# Tuning a nanobody against a DUF4144 protein

The target, a DUF4144 domain-containing protein from Thaumasiovibrio subtropicus: MIGTPQWPCILKLEGDDELLYLHDAQTFVDECKALMTTAGDRVIDSMGQSYSIDLNGEDTPILSPLKTVYTAYQLSQLIQAHEFSKAQVCLTKIQFAAVADAIAALAFSE

The starting nanobody: QVQLVESGGGLVQAGGSLRLSCAASGSIRRYYILGWYRQAPGKQRELVAAIKGRGSTEYADSVKGRFTLSRDNAKNTVYLQMNSLKPEDTAVYYCNVKRRGSYWGQGTQVTVSS

Backbone model:
Amino acid sequence: MIGTPQWPCILKLEGDDELLYLHDAQTFVDECKALMTTAGDRVIDSMGQSYSIDLNGEDTPILSPLKTVYTAYQLSQLIQAHEFSKAQVCLTKIQFAAVADAIAALAFSE
Amino acid sequence: QVQLVESGGGLVQAGGSLRLSCAASGSIRRYYILGWYRQAPGKQRELVAAIKGRGSTEYADSVKGRFTLSRDNAKNTVYLQMNSLKPEDTAVYYCNVKRRGSYWGQGTQVTVSS
């Protein structure tokens, strides 16, 4: 079972600037089955709340809220790094007014 | 998109060993499957070894016990250790990573002389 994040979320893998879009809880569970997560990986929800991921040995990942709550500015920086990692071309500063807008924009990242 | 560069191929005598490396231009942690394929002249490309991001490693029957697939996430590199090489292993070896699509390197030639 997972915590109660505000979907959609992003998955930030430690050491990887390319972000992963998590439409809903099922998408998150599917990614955890397909990828080996580490303690440094984070889920960030539409309100900017960050979570750590705990796989307690089975198919049911647990999201635990952390102290860090991301601002729209911080999410914009993550999106800018994401776009740079994909295209290695980022000449325009990316800024979003709200965390939810930044995460929604990620849905179009192929 | 990720760039994959293979290295470590070459000419080796039967019974010898080679270690192939595949350096990725970015993180390999996001891919569901990482592996190696090979293609000999006139033949179809075939799976040699694949590792799932969370799971087991699969090997072609013809290489089991001789080849070992590994990964180094910190270096964004996938390795294929090839021992007890046979002339039948002669092929171009391609690195491959898969998430929703597949991404391929340009290949490295392995030639095993009798």

The site on the target combines an acidic loop (Glu14, Asp16, Glu18), nearby Leu20, and a helix running from Glu31 into Leu35 and Met36, with Asp41 further along. Every structure and change in binding here comes from computation, with nothing measured at the bench.

Numbering is sequential along each chain, rather than by an antibody scheme. All swaps are in the nanobody, and each candidate is compared with the incumbent, the best design so far.

## p.Tyr31Met

Swapping Tyr31 for methionine in CDR1 gives a far poorer predicted binder. The tyrosine only grazes target Leu35, yet the candidate has no reliable binding pose. So light a contact doesn't explain the loss; the ring may help shape the loop.

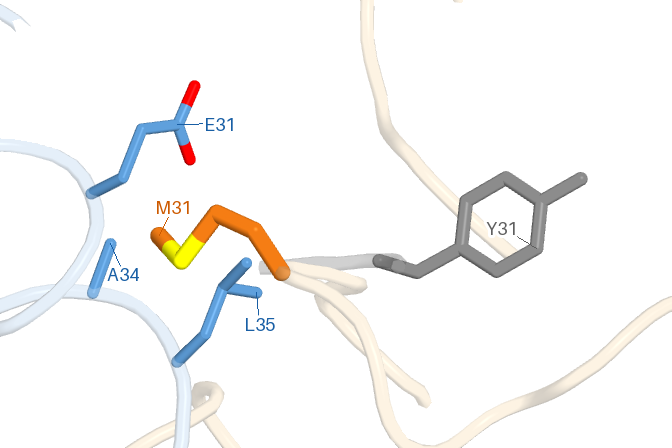
The p.Tyr31Met swap on the incumbent's pose, with the old side chain gray, the new one orange, and target Glu31, Ala34 and Leu35 blue. In every panel, a dashed line is a polar contact in that particular model; the text goes by what most predictions agree on, which may be fewer bonds.

## p.Arg30Tyr and p.Arg99Tyr

With tyrosines at positions 30 (CDR1) and 99 (CDR3), the candidate is predicted to bind much worse. In the incumbent, Arg30 forms salt bridges with target Asp16 and Glu18, while Arg99 pairs with target Glu31 and rests against target Leu20. Neutral rings cannot make those charge pairs, which may be why no convincing complex forms, though the swaps' shares are unknown.

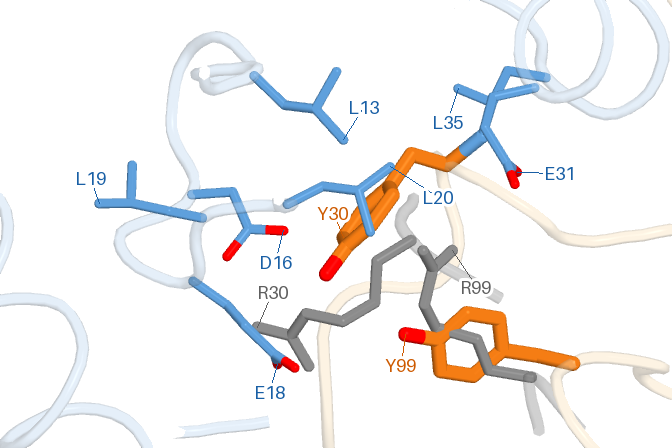
The p.Arg30Tyr and p.Arg99Tyr swaps near target Asp16, Glu18, Leu20 and Glu31.

## p.Arg29Ile and p.Arg100Gly

Isoleucine at 29 (CDR1) and glycine at 100 (CDR3) make a much poorer predicted binder, with no dependable pose. Arg29 lies against target Leu13, hydrogen-bonds to the backbone of target Glu14 and Met36, and forms a salt bridge with target Asp41. Isoleucine could replace only the packing. Arg100 has no lasting contact, so position 29 is the likelier cause, though this pair cannot establish it.

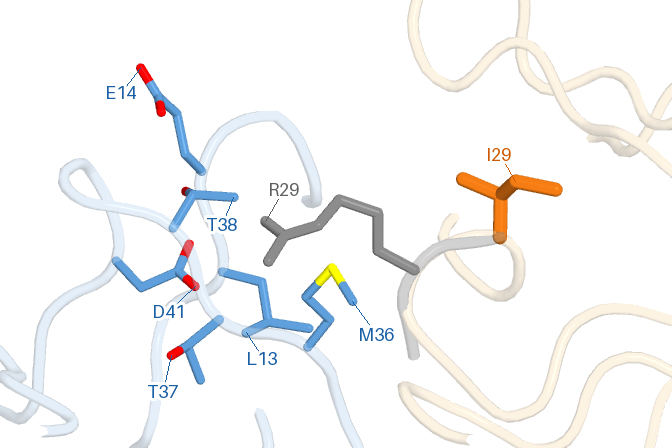
The p.Arg29Ile swap on the incumbent's pose, near target Leu13, Glu14, Met36 and Asp41.

## p.Arg99Lys

Lysine at 99 is predicted to bind far worse. The positive charge survives, but the candidate finds no settled pose. Arginine's longer reach and flat, branched tip may be what let it touch target Leu20 while pairing with target Glu31.

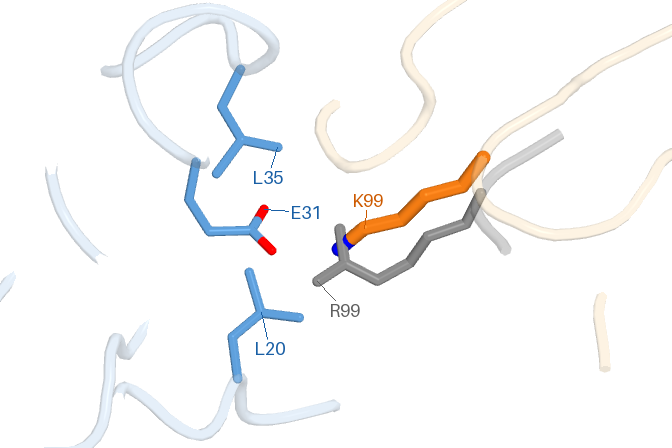
The p.Arg99Lys swap beside target Leu20, Glu31 and Leu35.

## p.Arg29Gly

Glycine at 29 yields a far poorer predicted binder that cannot be placed reliably. This swap isolates Arg29, removing the side chain that links target Asp41 with the target backbone at Glu14 and Met36. That polar network probably anchors the loop.

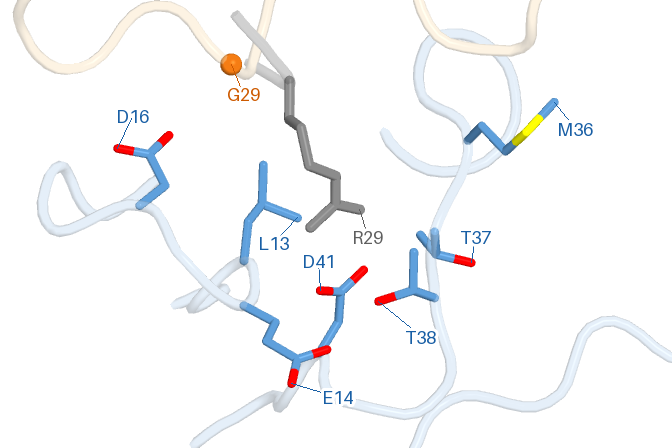
The p.Arg29Gly swap on the incumbent's pose, near target Leu13, Glu14, Met36 and Asp41.

## p.Tyr32Met and p.Arg100Ser

The candidate with methionine at 32 (CDR1) and serine at 100 is predicted to bind much worse, and its placement is uncertain. Tyr32 hydrogen-bonds to target Glu31 and lies across that residue and target Ala34 and Leu35. Methionine offers neither hydroxyl nor ring, a plausible cause, although the loss of Arg100 and its charge could contribute.

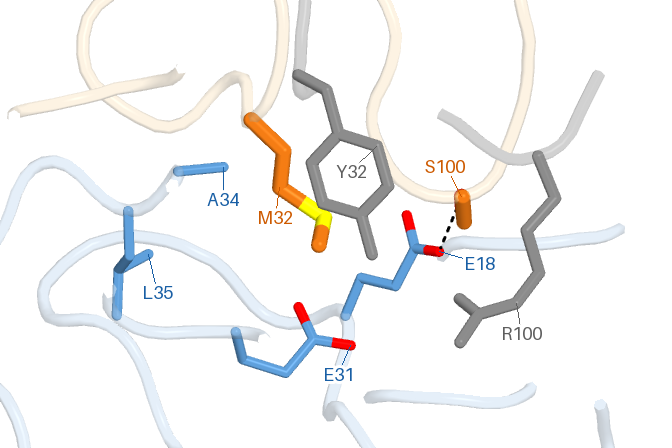
The p.Tyr32Met and p.Arg100Ser swaps, with target Glu31, Ala34 and Leu35.

## p.Ser27Gly

Glycine at 27 in CDR1 gives a better predicted binder. Serine presses against target Asp16, whereas glycine only brushes it. The nanobody also loses Arg30's salt bridge to that aspartate and Gln1's backbone hydrogen bond to target Lys86. The contacts therefore don't explain the gain; glycine's flexibility may let the loop sit more comfortably. This candidate becomes the incumbent.

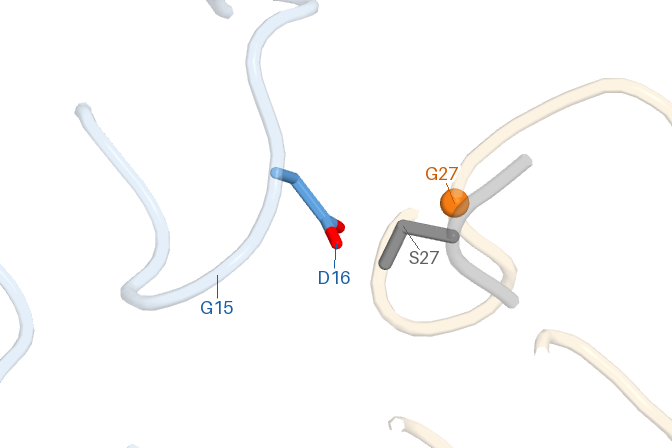
The p.Ser27Gly swap beside target Gly15 and Asp16.

## p.Arg99Ile

Putting isoleucine at 99 makes a far poorer predicted binder, without a credible pose. A hydrophobic side chain might suit target Leu20, but it gives target Glu31 no partner. Together with the lysine result, this suggests the position needs both arginine's charge and its shape.

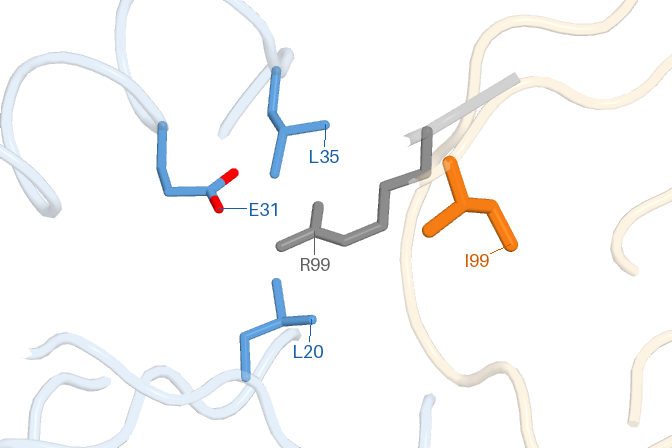
The p.Arg99Ile swap on the incumbent's pose, near target Leu20, Glu31 and Leu35.

## p.Gly26Ala and p.Gly53Asn

With alanine at 26 (CDR1) and asparagine at 53 (CDR2), the nanobody is predicted to bind better. Gly26 has no steady partner, while alanine lightly touches target Glu18 and Ser85. Gly53 just reaches target Ala34, while asparagine nestles against target Leu35 and hydrogen-bonds to the backbone of target Met36. Nanobody Arg30 also gains a hydrogen bond to the backbone of target Leu19.

A small amide suits exposed backbone beside a hydrophobic residue, but neither swap is tested alone, so they share the credit. Both join Gly27 in the new incumbent.

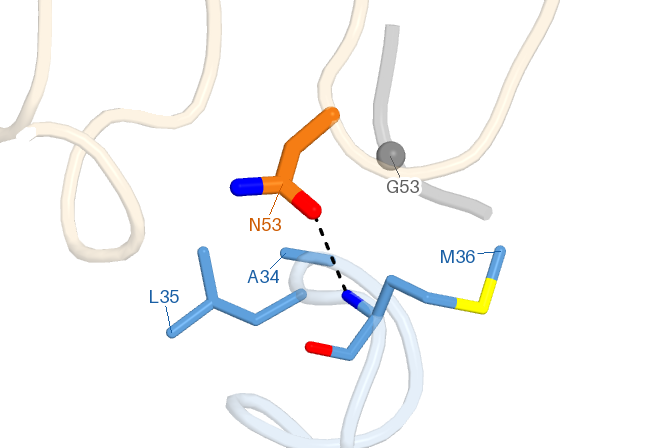
The p.Gly53Asn swap beside target Ala34, Leu35 and Met36.

## p.Asn53Leu

Leucine at 53 is a much poorer predicted binder, with no trustworthy pose. It is close to asparagine in size and could plausibly meet target Leu35, but its side chain cannot hydrogen-bond to the backbone of target Met36. Covering that backbone without a polar partner may be costly.

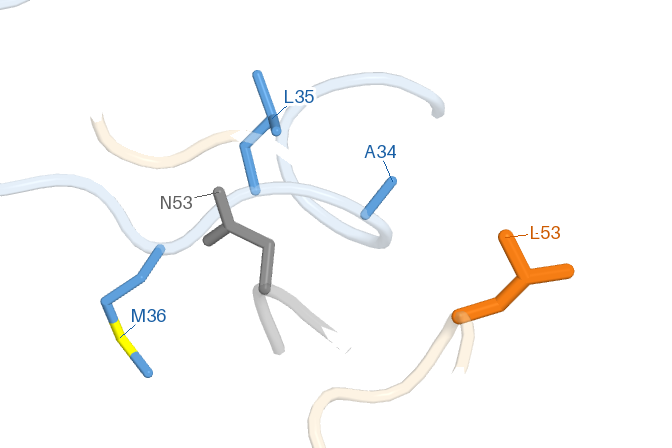
The p.Asn53Leu swap on the incumbent's pose, near target Ala34, Leu35 and Met36.

## p.Tyr32Glu and p.Arg99Ser

Glutamate at 32 combined with serine at 99 is predicted to bind far worse. No stable arrangement emerges. Both original residues engage target Glu31, so the pair removes its hydrogen bond and salt bridge while bringing a like charge close. Either swap could be enough.

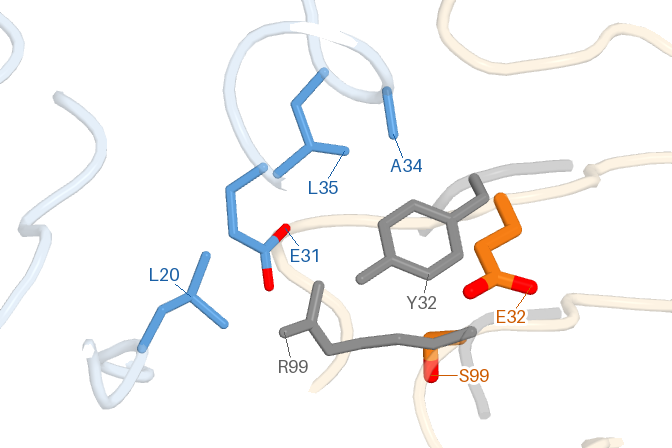
The p.Tyr32Glu and p.Arg99Ser swaps on the incumbent's pose, near target Leu20, Glu31, Ala34 and Leu35.

## p.Ile28Val

Shortening Ile28 to valine in CDR1 produces a far poorer predicted binder. The isoleucine only skims target Asp16, yet losing a single carbon leaves the pose unresolved. The interface contacts offer no explanation; this residue may support the loop from within.

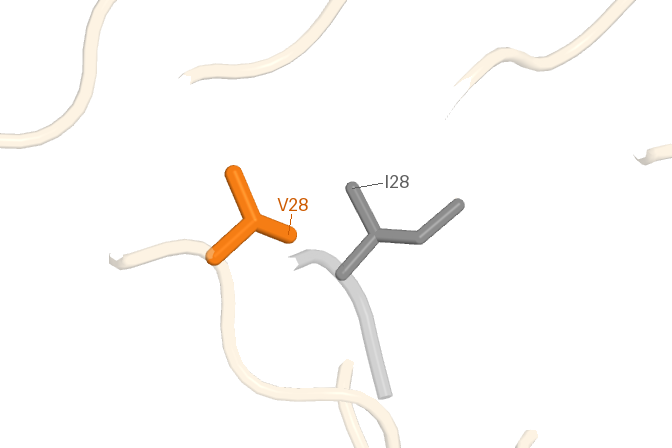
The p.Ile28Val swap on the incumbent's pose, with no target residue close enough to draw.

## p.Tyr32Pro and p.Arg54Phe

Proline at 32 and phenylalanine at 54 (CDR2) leave the candidate predicted to bind much worse, with no clear pose. Arg54 hydrogen-bonds to the backbone of target Cys32 and stretches along target Ala34, Leu35 and Met36. Phenylalanine cannot supply that bond, while proline removes Tyr32's grip on target Glu31 and may distort CDR1. Their effects cannot be separated.

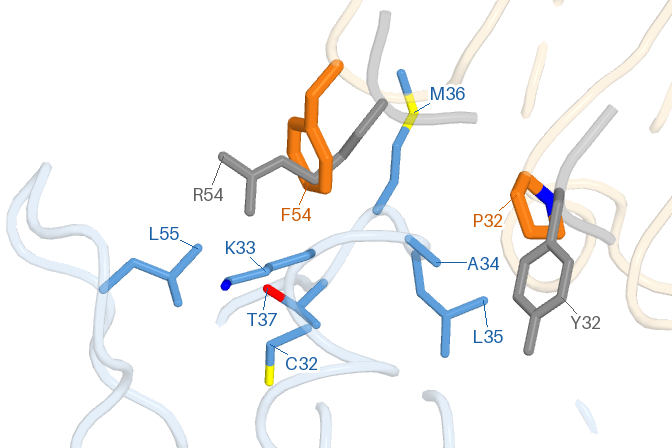
The p.Tyr32Pro and p.Arg54Phe swaps near target Cys32, Ala34, Leu35 and Met36.

## p.Asn53Ser and p.Arg54Asn

Serine at 53 with asparagine at 54 is a far poorer predicted binder, again lacking a firm pose. Both remain polar but are shorter than the residues they replace. They may fall short of the target backbone at Met36 and Cys32, and cover less of target Leu35.

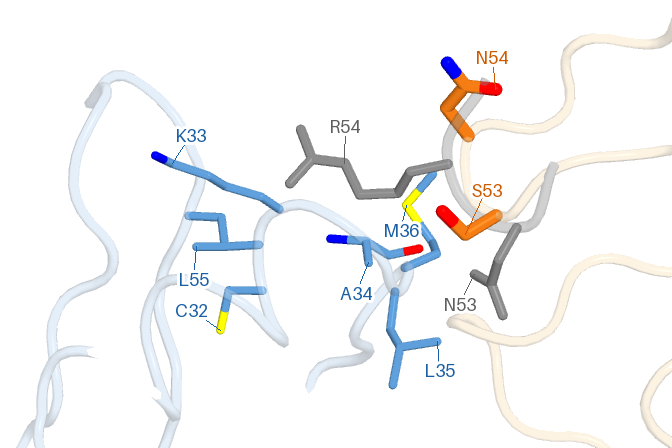
The p.Asn53Ser and p.Arg54Asn swaps on the incumbent's pose, near target Cys32, Leu35 and Met36.

## p.Gly27Thr and p.Arg30Lys

With threonine at 27 and lysine at 30, the candidate is predicted to bind far worse. Threonine leans on target Asp16 more than glycine does. Lysine forms salt bridges with target Asp16 and Glu18, but lacks Arg30's packing against target Glu18 and Leu20 and its hydrogen bond to the backbone of target Leu19.

Elsewhere, nanobody Arg29 leaves target Leu13 to pack against target Met36 and Thr38, and framework Arg71 meets target Met36. Nanobody Asn53 loses its hydrogen bond to the target backbone. The interface seems to shift, through either swap or both, and an extra salt bridge does not compensate.

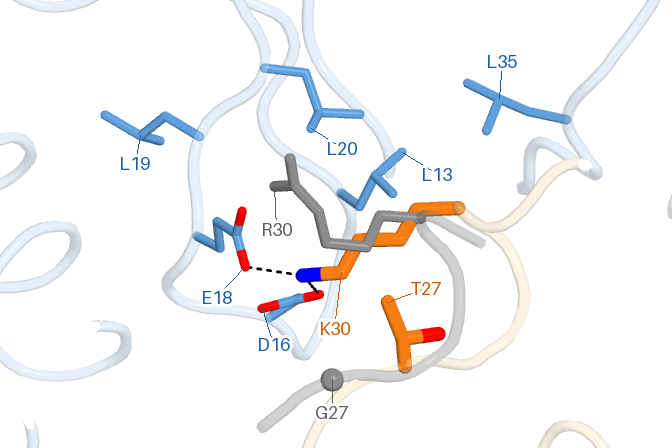
The p.Gly27Thr and p.Arg30Lys swaps near target Asp16, Glu18, Leu19 and Leu20.

## p.Ile28Asn

Asparagine at 28 gives a much poorer predicted binder with no well-defined pose. Isoleucine's faint contact with target Asp16 again cannot account for the drop. Since hydrophobic valine and polar asparagine both fare badly, the loop may rely on isoleucine's particular shape.

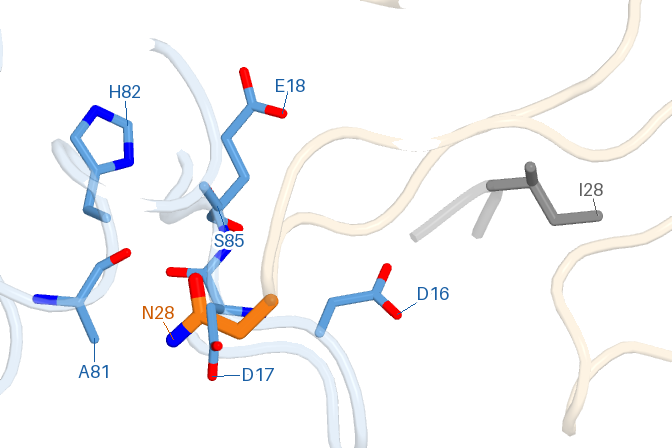
The p.Ile28Asn swap on the incumbent's pose, near target Asp16, Glu18 and Ser85.

## p.Ala26Tyr

Tyrosine at 26 is predicted to bind worse. Where alanine only grazes target Glu18 and Ser85, the ring packs against both and against target Lys86, adding a hydrogen bond to that lysine's backbone. However, nanobody Arg30 loses its bond to the backbone of target Leu19. The added bulk may nudge CDR1 out of its preferred position.

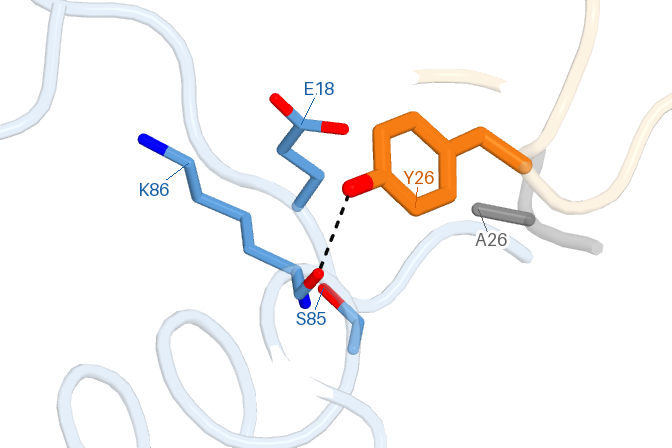
The p.Ala26Tyr swap beside target Glu18, Ser85 and Lys86.

## The resulting nanobody

The best design carries p.Gly26Ala, p.Ser27Gly and p.Gly53Asn. It is a better predicted binder than the start, with moderate confidence in the modelled interface.

Its sequence: QVQLVESGGGLVQAGGSLRLSCAASAGIRRYYILGWYRQAPGKQRELVAAIKNRGSTEYADSVKGRFTLSRDNAKNTVYLQMNSLKPEDTAVYYCNVKRRGSYWGQGTQVTVSS

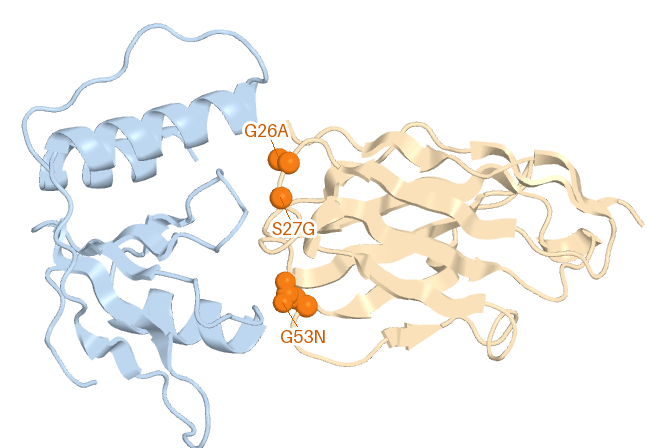
The final complex, with the target pale blue, the nanobody pale orange, and side chains that differ from the start as orange spheres.

## What this target wants

The predictions favor arginines that combine charge pairing with packing: nanobody Arg29 at target Asp41 and Leu13, Arg30 at target Glu18 and Leu20, and Arg99 at target Glu31 and Leu20. Along the target's helix and following loop, they favor Tyr32's ring and hydroxyl, plus polar side chains that reach the target backbone, as Asn53 and Arg54 do. Support for positions 30, 32 and 54 rests on contacts and paired swaps only.

In CDR1, the predictions also favor small residues at 26 and 27, and keeping Ile28 and Tyr31 despite their light contacts. They argue against lysine as a stand-in for Arg99, leucine at 53, and bulk at 26, even when it adds contacts.